# Designing a minibinder against a head decoration protein

The site on this head decoration protein from Pseudomonadota poses a mixed chemical problem: it is mostly loops, with short stretches of strand, and its aliphatic side chains lie among aspartates, threonines and exposed backbone. A binder must cover nonpolar surface while satisfying the polar groups around it. All structures and binding outcomes here come from computation, not experiment.

Target sequence: MKASFSTETHTPDSLIAGNAHLLVARKVTIDAGVLPRGAVLGKITSGGKYILSLQAADDGSQTPDAILAEPVDASGGDVVALAYFRGDFNTNALTIGTGHTAASITEGLRAKGITLITAQAA

Starting binder, 66 residues: QSNMNFSEDGNMTREMAVSMVDSFIKKGDIERALKYLMKIYKDLVKMGSENAEVVLEMYEEVAALQ

This is the structural model for those sequences.
Amino acid sequence: MKASFSTETHTPDSLIAGNAHLLVARKVTIDAGVLPRGAVLGKITSGGKYILSLQAADDGSQTPDAILAEPVDASGGDVVALAYFRGDFNTNALTIGTGHTAASITEGLRAKGITLITAQAA
Amino acid sequence: QSNMNFSEDGNMTREMAVSMVDSFIKKGDIERALKYLMKIYKDLVKMGSENAEVVLEMYEEVAALQ
């Protein structure tokens, strides 16, 4: 009767820190790049597509807005993918674009319902 | 870490930066690719990162496409 083995039954998701029943996700259009699950995305104001959020961006995407829920490859053109807009996420599992730090994005994301959980100081 | 991270707290890599640039080039938007690289470069310089020179080389290669 054992159909699955090893780590699949109780291994915590490296990205989701808990309260999975409270996640809010929707599909977004990814404008560029090859990005992993956990990439911190910003919304481009014109057209509303999403891209990895860089602090120095000037098209609206500099403001972190969502967390990528599945890996994507948009290098050959736009791709529709699932992104989280609310939830509790492990900070150490995020992919954060240049110019941002976990500290610098925490308050803005919390205001949107995205809570970053940082590994405890030992 | 002497890896290819471009962010102190993240794991944005050189490969991710290349993939973003490649996306813009395939869309025919060389100016956007150059803007993107310049923004990364400026942030890496502020951080004192040796990876800033890698990004500058990428910028020069993309600029040569014009």
């Amino acid at each position: 009767m054992k159909a699955s083995f090893s780590t699949e039954t109780h291994t915590p998701d490296s990205l989701i820190a808990g309260n999975a029943h409270l996640l809010v996700a929707r599909k977004v259009t990814i404008d560029a790049g090859v990005l992993p699950r956990g990439a911190v995305l910003g919304k481009i104001t014109s057209g509303g597509k999403y891209i990895l959020s860089l602090q120095a961006a000037d098209d609206g995407s500099q403001t972190p807005d969502a967390i990528l829920a599945e890996p994507v490859d948009a290098s050959g053109g736009d791709v529709v993918a699932l992104a989280y807009f609310r939830g509790d996420f492990n900070t150490n599992a995020l992919t954060i674009g240049t110019g941002h730090t976990a500290a610098s994005i925490t308050e803005g994301l919390r205001a949107k319902g995205i809570t970053l959980i940082t590994a405890q100081a030992a | 870490q002497s890896n290819m991270n471009f962010s102190e707290d993240g794991n944005m890599t050189r490969e991710m930066a290349v993939s973003m640039v490649d996306s813009f080039i395939k869309k025919g938007d060389i100016e956007r690719a150059l803007k993107y690289l310049m923004k990364i470069y400026k942030d890496l310089v502020k951080m004192g990162s040796e990876n800033a020179e890698v990004v500058l080389e990428m910028y020069e290669e993309v600029a040569a496409l014009q």

Each mutant is built on, and compared with, the best design so far, called the parent sequence.

## 1. N11D + S19G

Binder loop residue Asn11 hydrogen-bonds to target Thr95. Ser19, in the first helix, rests on target Gly33 and Val34 and bonds to the Val34 backbone. Our model estimates that the pair diminishes binding, so it is dropped. Asp11 finds no steady partner, and Gly19 only grazes Gly33. Lost polar contacts or glycine's poor helix propensity could be responsible.

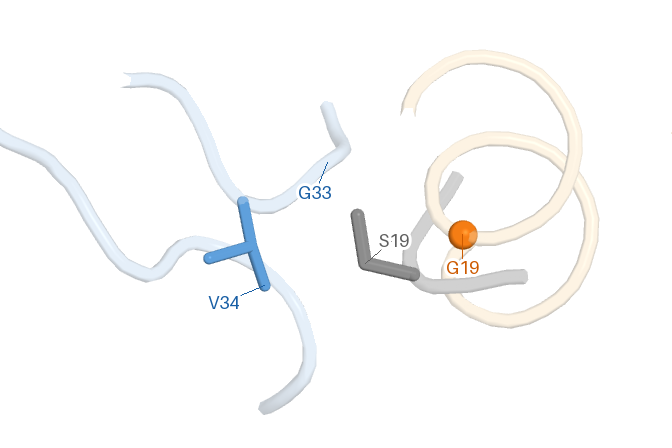
S19G near target Gly33 and Val34, with the old side chain gray, the new one orange and target residues blue. The close-ups each come from a single predicted structure, whose polar contacts are dashed; a bond that most other predictions lack is treated as absent in the text.

## 2. M12I + M20H

Binder loop residue Met12 lies against target Leu52, Leu54, Gly97 and Thr98, while Met20 in the first helix covers target Ala32, Gly33 and Ile51. The mutant's predicted affinity comes out behind the parent sequence, which is retained. His20 adds target Leu35 and Leu52 to its neighbors, but Ile12 merely brushes Thr98. Shorter, branched isoleucine may lack methionine's reach, or histidine may be too polar for its pocket.

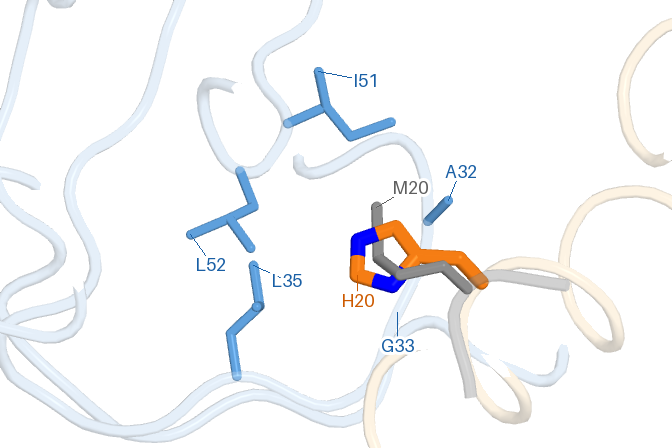
M20H with target Ala32, Gly33, Leu35, Ile51 and Leu52.

## 3. K35S

Lys35, in the binder's second helix, makes only glancing contact with target Asp58. With K35S installed, the design is predicted to be a superior binder and becomes the parent sequence. Ser35 has no steady target contact, so local chemistry does not explain the gain. The binder's N-terminal loop shifts, however: Phe6 bonds through its backbone to target Thr98, Ser7 trades the backbone of target His100 for that of Ile96, and Glu8 meets target Thr101.

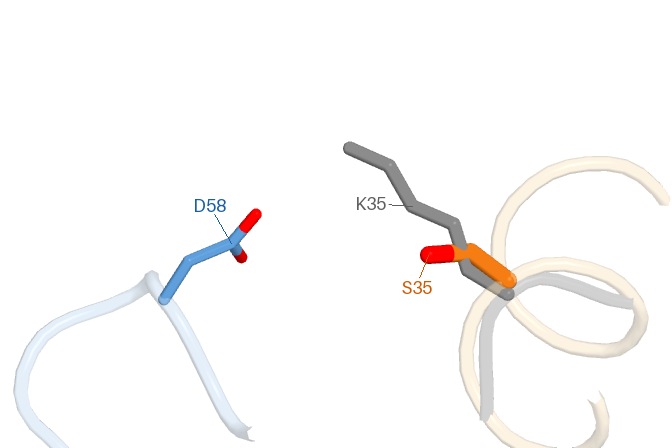
K35S beside target Asp58.

## 4. K27Y

Binder Lys27, in the first helix, forms salt bridges with target Asp31 and Asp78 and hydrogen-bonds to the Asp31 backbone. With K27Y, the design ends up binding far worse in the prediction and is discarded. No reliable bound arrangement emerges. Neutral, bulky tyrosine presumably cannot replace a flexible cation between these carboxylates.

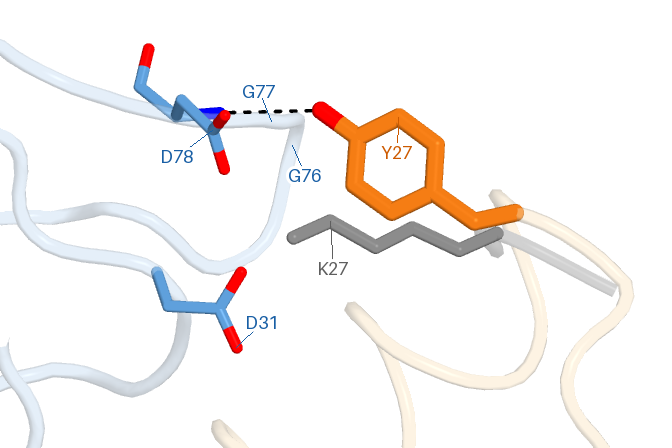
K27Y with target Asp31, Gly76, Gly77 and Asp78.

## 5. M16K + K39L

Binder Met16, in the first helix, touches target Pro36 and Thr95. Lys39, in the second, lies along target Ala56, Ala57 and Asp58, forming a salt bridge with the last. Our model estimates that these mutations sharply diminish binding, and neither is kept. The complex is too uncertain to read contacts from. Partly burying a charge at position 16 is a plausible cost, although a contribution from Leu39 cannot be excluded.

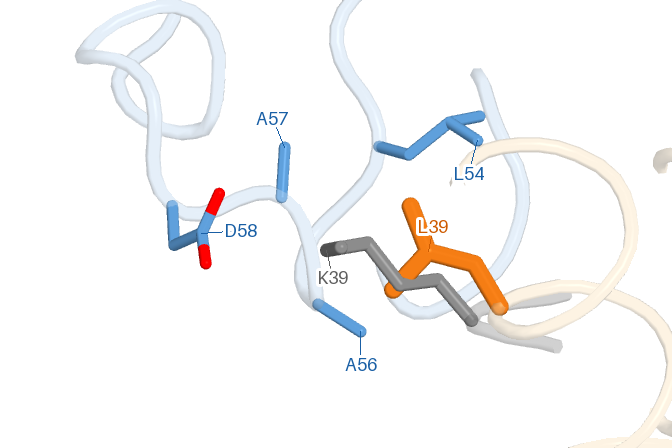
K39L with target Leu54, Ala56, Ala57 and Asp58.

## 6. S7P + E8R

In the binder's N-terminal loop, Ser7 hydrogen-bonds to the backbone of target Ile96, and Glu8 leans on target Thr101. The mutant's computed affinity falls behind, leaving the parent sequence unchanged. Neither new residue holds a steady contact, and binder Gly10 and Asn11 instead bond to the target backbone. Proline's rigidity or the charge reversal may favor a less useful loop shape.

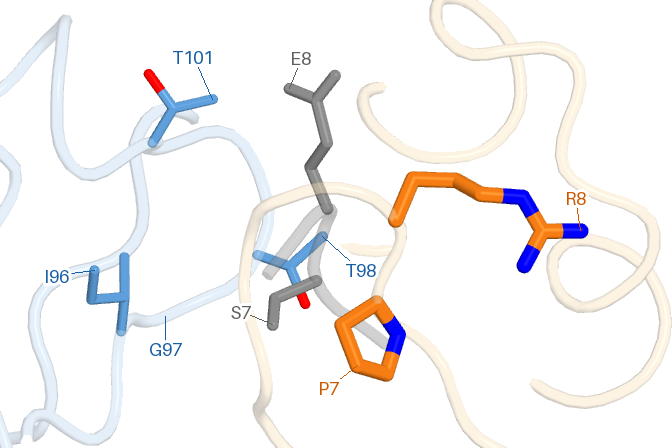
S7P + E8R with target Ile96, Gly97, Thr98 and Thr101.

## 7. Y36K + D43S

Both positions lie in the binder's second helix, where Tyr36 rests on target Leu54 and Asp43 on target Thr98 and Gly99. With these mutations installed, the design is expected to be a far inferior binder and is set aside. It cannot be placed confidently on the target. Lysine is probably a poor substitute for an aromatic ring against leucine, but shortening Asp43 may also matter.

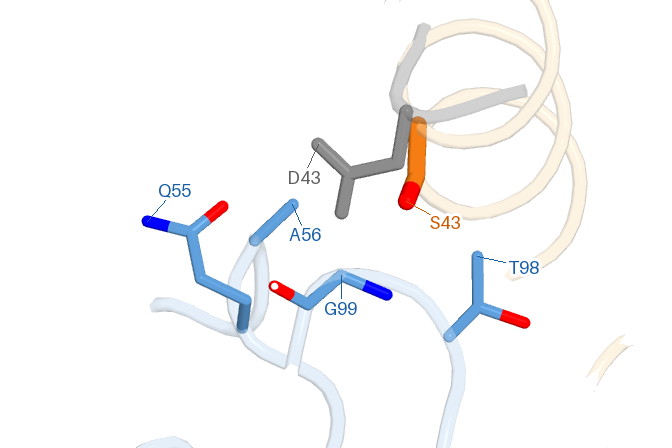
D43S, with the mutant laid onto the parent sequence's pose, near target Gln55, Ala56, Thr98 and Gly99.

## 8. S7A

This mutation removes the hydroxyl of binder Ser7, which bonds to the backbone of target Ile96. The design ends up binding about as well as before in the prediction, and the parent sequence stays. Ala7 settles against target Thr98, while binder Asn11 and Met12 take up hydrogen bonds to Ile96. The loop apparently has alternative ways to satisfy this stretch of backbone.

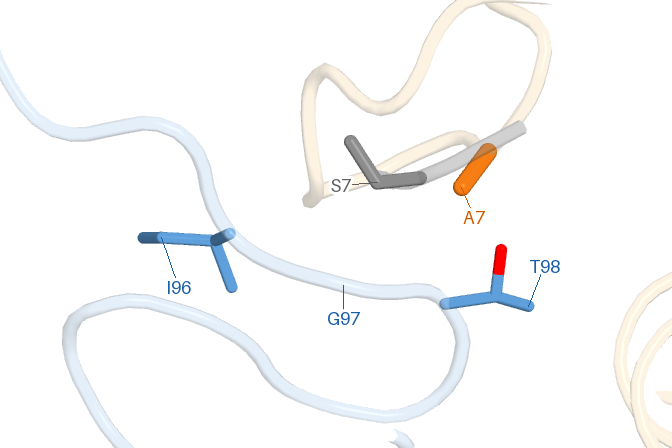
S7A with target Ile96, Gly97 and Thr98.

## 9. K39A + N51Y

Binder Lys39 spans target Ala56 to Asp58 and pairs with the Asp58 carboxylate, whereas Asn51, in the third helix, has no steady target contact. Our model estimates that the pair boosts binding, and both mutations are carried forward. Ala39 touches only Ala56, and Tyr51 remains off the interface. Binder Tyr36 now reaches target Ile51 and hydrogen-bonds to Asp59, while binder Asp43 bonds to the Ala56 backbone. A smaller residue at 39 may let the second helix seat better, though neither mutation is tested alone.

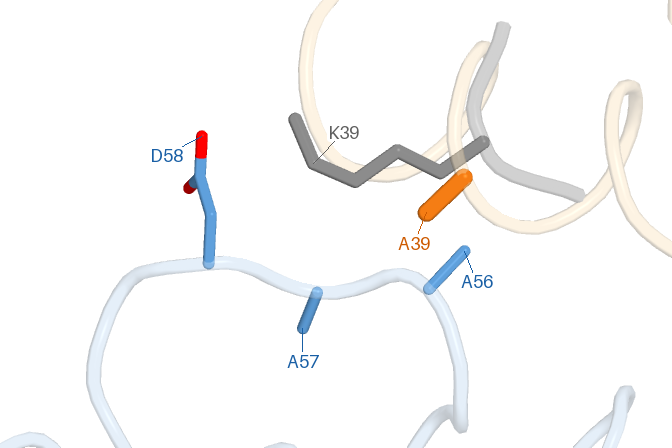
K39A with target Ala56, Ala57 and Asp58.

## 10. S19Q + K26R

In the binder's first helix, Ser19 contacts target Gly33 and bonds to the Val34 backbone, while Lys26 scarcely reaches target Ser75. The mutant's predicted affinity comes out ahead, making it the new parent sequence. Gln19 lies against Val34 without the hydrogen bond, Arg26 bonds to the Ser75 backbone, and binder Met20 gains target Leu54. Arginine's reach and glutamine's helix preference could both help.

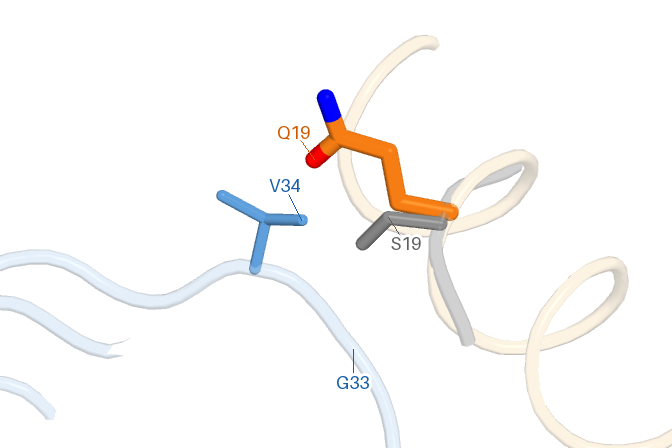
S19Q with target Gly33 and Val34.

## 11. N11Y + M20Q

Binder Asn11 now bonds to the backbone of target Leu94 and Ile96 and touches Thr95, while Met20 covers target Ile51 and Leu54. With both replaced, the design is predicted to be a much poorer binder and is rejected. No dependable complex is obtained. Glutamine would put a polar amide against aliphatic surface, and tyrosine may crowd the loop; the effects cannot be separated.

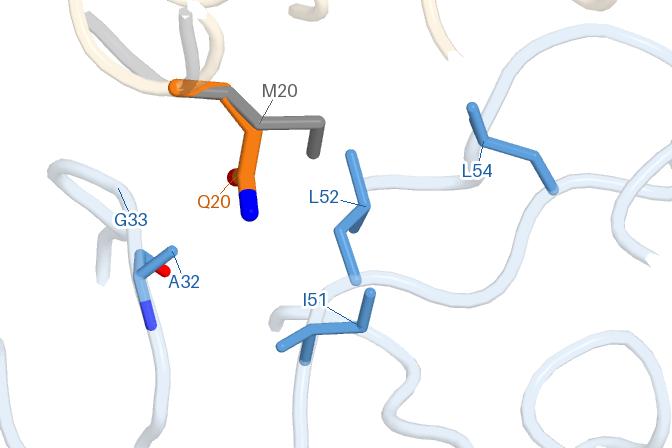
M20Q with target Ala32, Gly33, Ile51, Leu52 and Leu54.

## 12. N11V + Y36D

Binder Asn11 holds the backbone on either side of target Thr95. Tyr36 lies across target Ile51, Leu54 and Asp59, hydrogen-bonding to the last. This mutant ends up with far weaker predicted binding, so the parent sequence stands. Its placement on the target is unresolved. Asp36 would remove nonpolar cover and bring a negative charge toward Asp59, a likely penalty, though branched Val11 may contribute.

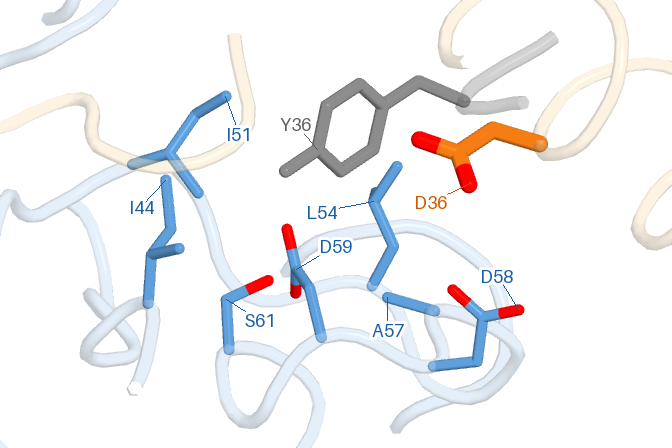
Y36D, with the mutant laid onto the parent sequence's pose, near target Ile51, Leu54 and Asp59.

## 13. N11G

Here binder Asn11, which bonds to the backbone of target Leu94 and Ile96, loses its side chain altogether. Our model estimates that N11G leaves binding essentially unchanged, and it is not adopted. Gly11 only skims target Thr95 and Ile96. The amide therefore seems dispensable, suggesting that the earlier mutants at this position suffer from their accompanying mutations or from added charge or bulk.

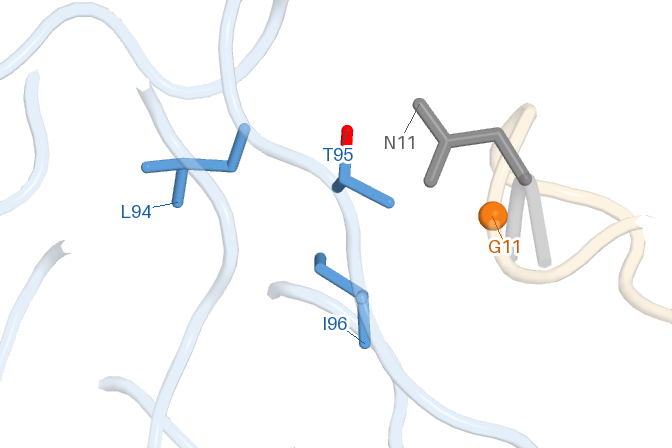
N11G with target Leu94, Thr95 and Ile96.

## 14. F6W + Q19S

Binder loop residue Phe6 lightly touches target Thr98, and Gln19, here returned to serine, rests on target Val34. The computed affinity comes out behind that of the parent sequence, which is kept. Trp6 hydrogen-bonds to Thr98 and Ser19 recovers its bond to the Val34 backbone, but binder Met20 loses target Leu54 and Met12 loses target Gly97. The added hydrogen bonds may not repay the lost packing.

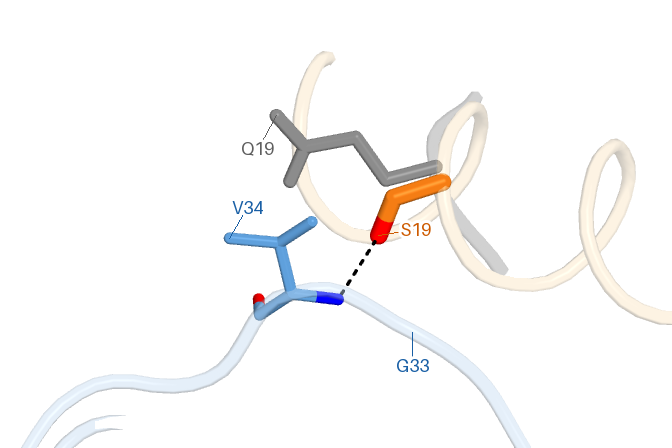
Q19S with target Gly33 and Val34.

## 15. F24W

Phe24, in the binder's first helix, sits on target Ala32 and Ile51. With F24W installed, the design is predicted to be a markedly inferior binder and is not retained. Trp24 keeps both contacts and adds a hydrogen bond to target Asp31, yet binder Met20 comes away from target Ile51 and Leu54. The larger indole probably disrupts the neighboring hydrophobic packing.

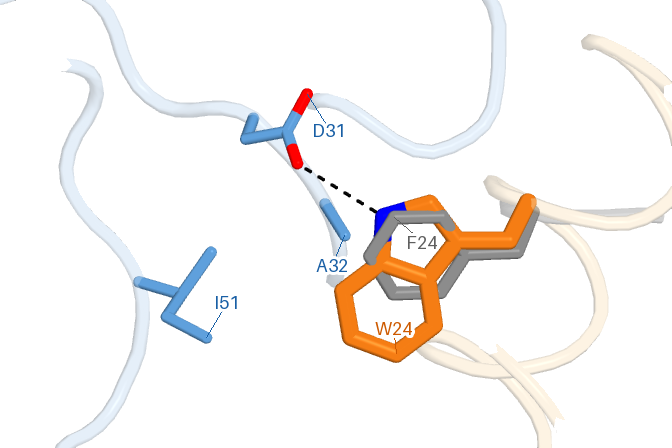
F24W with target Asp31, Ala32 and Ile51.

## 16. G10I + R32E

Binder loop residue Gly10 grazes target Ile96, and Arg32, in the second helix, forms a salt bridge with target Asp31. The mutant ends up binding far worse by computation and is dropped. No trustworthy pose is found. Glu32 would turn attraction to Asp31 into repulsion, while isoleucine may block a loop conformation open to glycine; either could account for the loss.

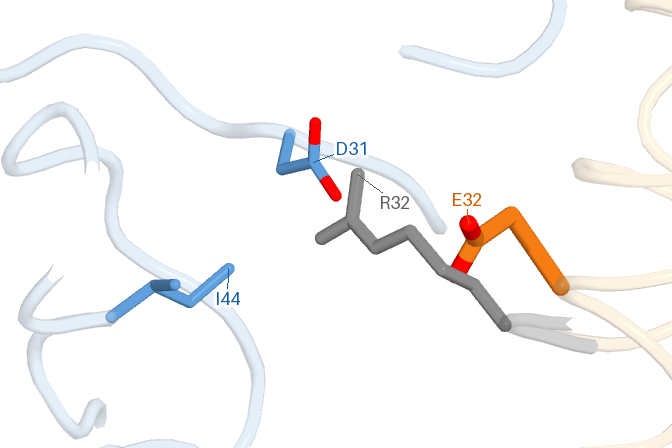
R32E with target Asp31 and Ile44.

## The final design

The best design is mutant 10, which carries S19Q + K26R + K35S + K39A + N51Y. It is predicted to bind far better than the starting sequence, with a confidently modelled interface.

Final sequence: QSNMNFSEDGNMTREMAVQMVDSFIRKGDIERALSYLMAIYKDLVKMGSEYAEVVLEMYEEVAALQ

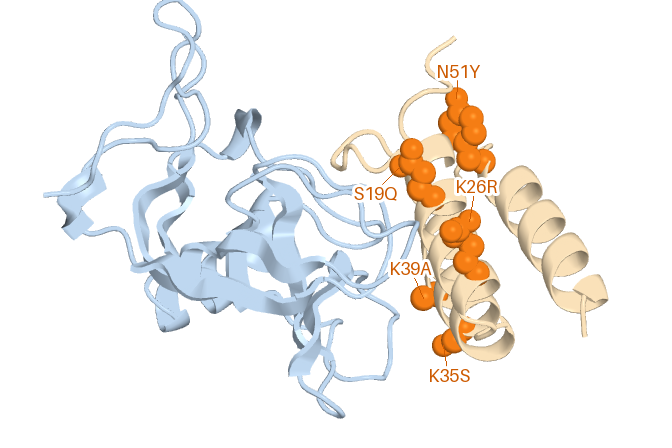
The final complex, with the target pale blue, the binder pale orange and side chains that differ from the start as orange spheres.

## What this target wants

The predictions favor nonpolar cover over target Ala32, Ile51, Leu52 and Leu54, supplied by binder Met12, Met20, Phe24, Tyr36 and Ile40. Flexible methionines suit positions 12 and 20, phenylalanine fits 24 better than tryptophan, and tyrosine at 36 can also bond to target Asp59. At the acidic edge, they favor binder Lys27 against target Asp31 and Asp78, and Arg32 against Asp31. Of these positions, only 24 and 27 are tested singly.

Around this core, the favored design has Gln19 on target Val34, Arg26 and Asp43 bonding to the target backbone, and small residues at 35 and 39, without a salt bridge to target Asp58. Binder loop positions 7 and 11 tolerate alanine and glycine, respectively.

The predictions argue against removing the cations facing Asp31, placing polar or charged groups on the hydrophobic patch, and gaining hydrogen bonds at the expense of packing.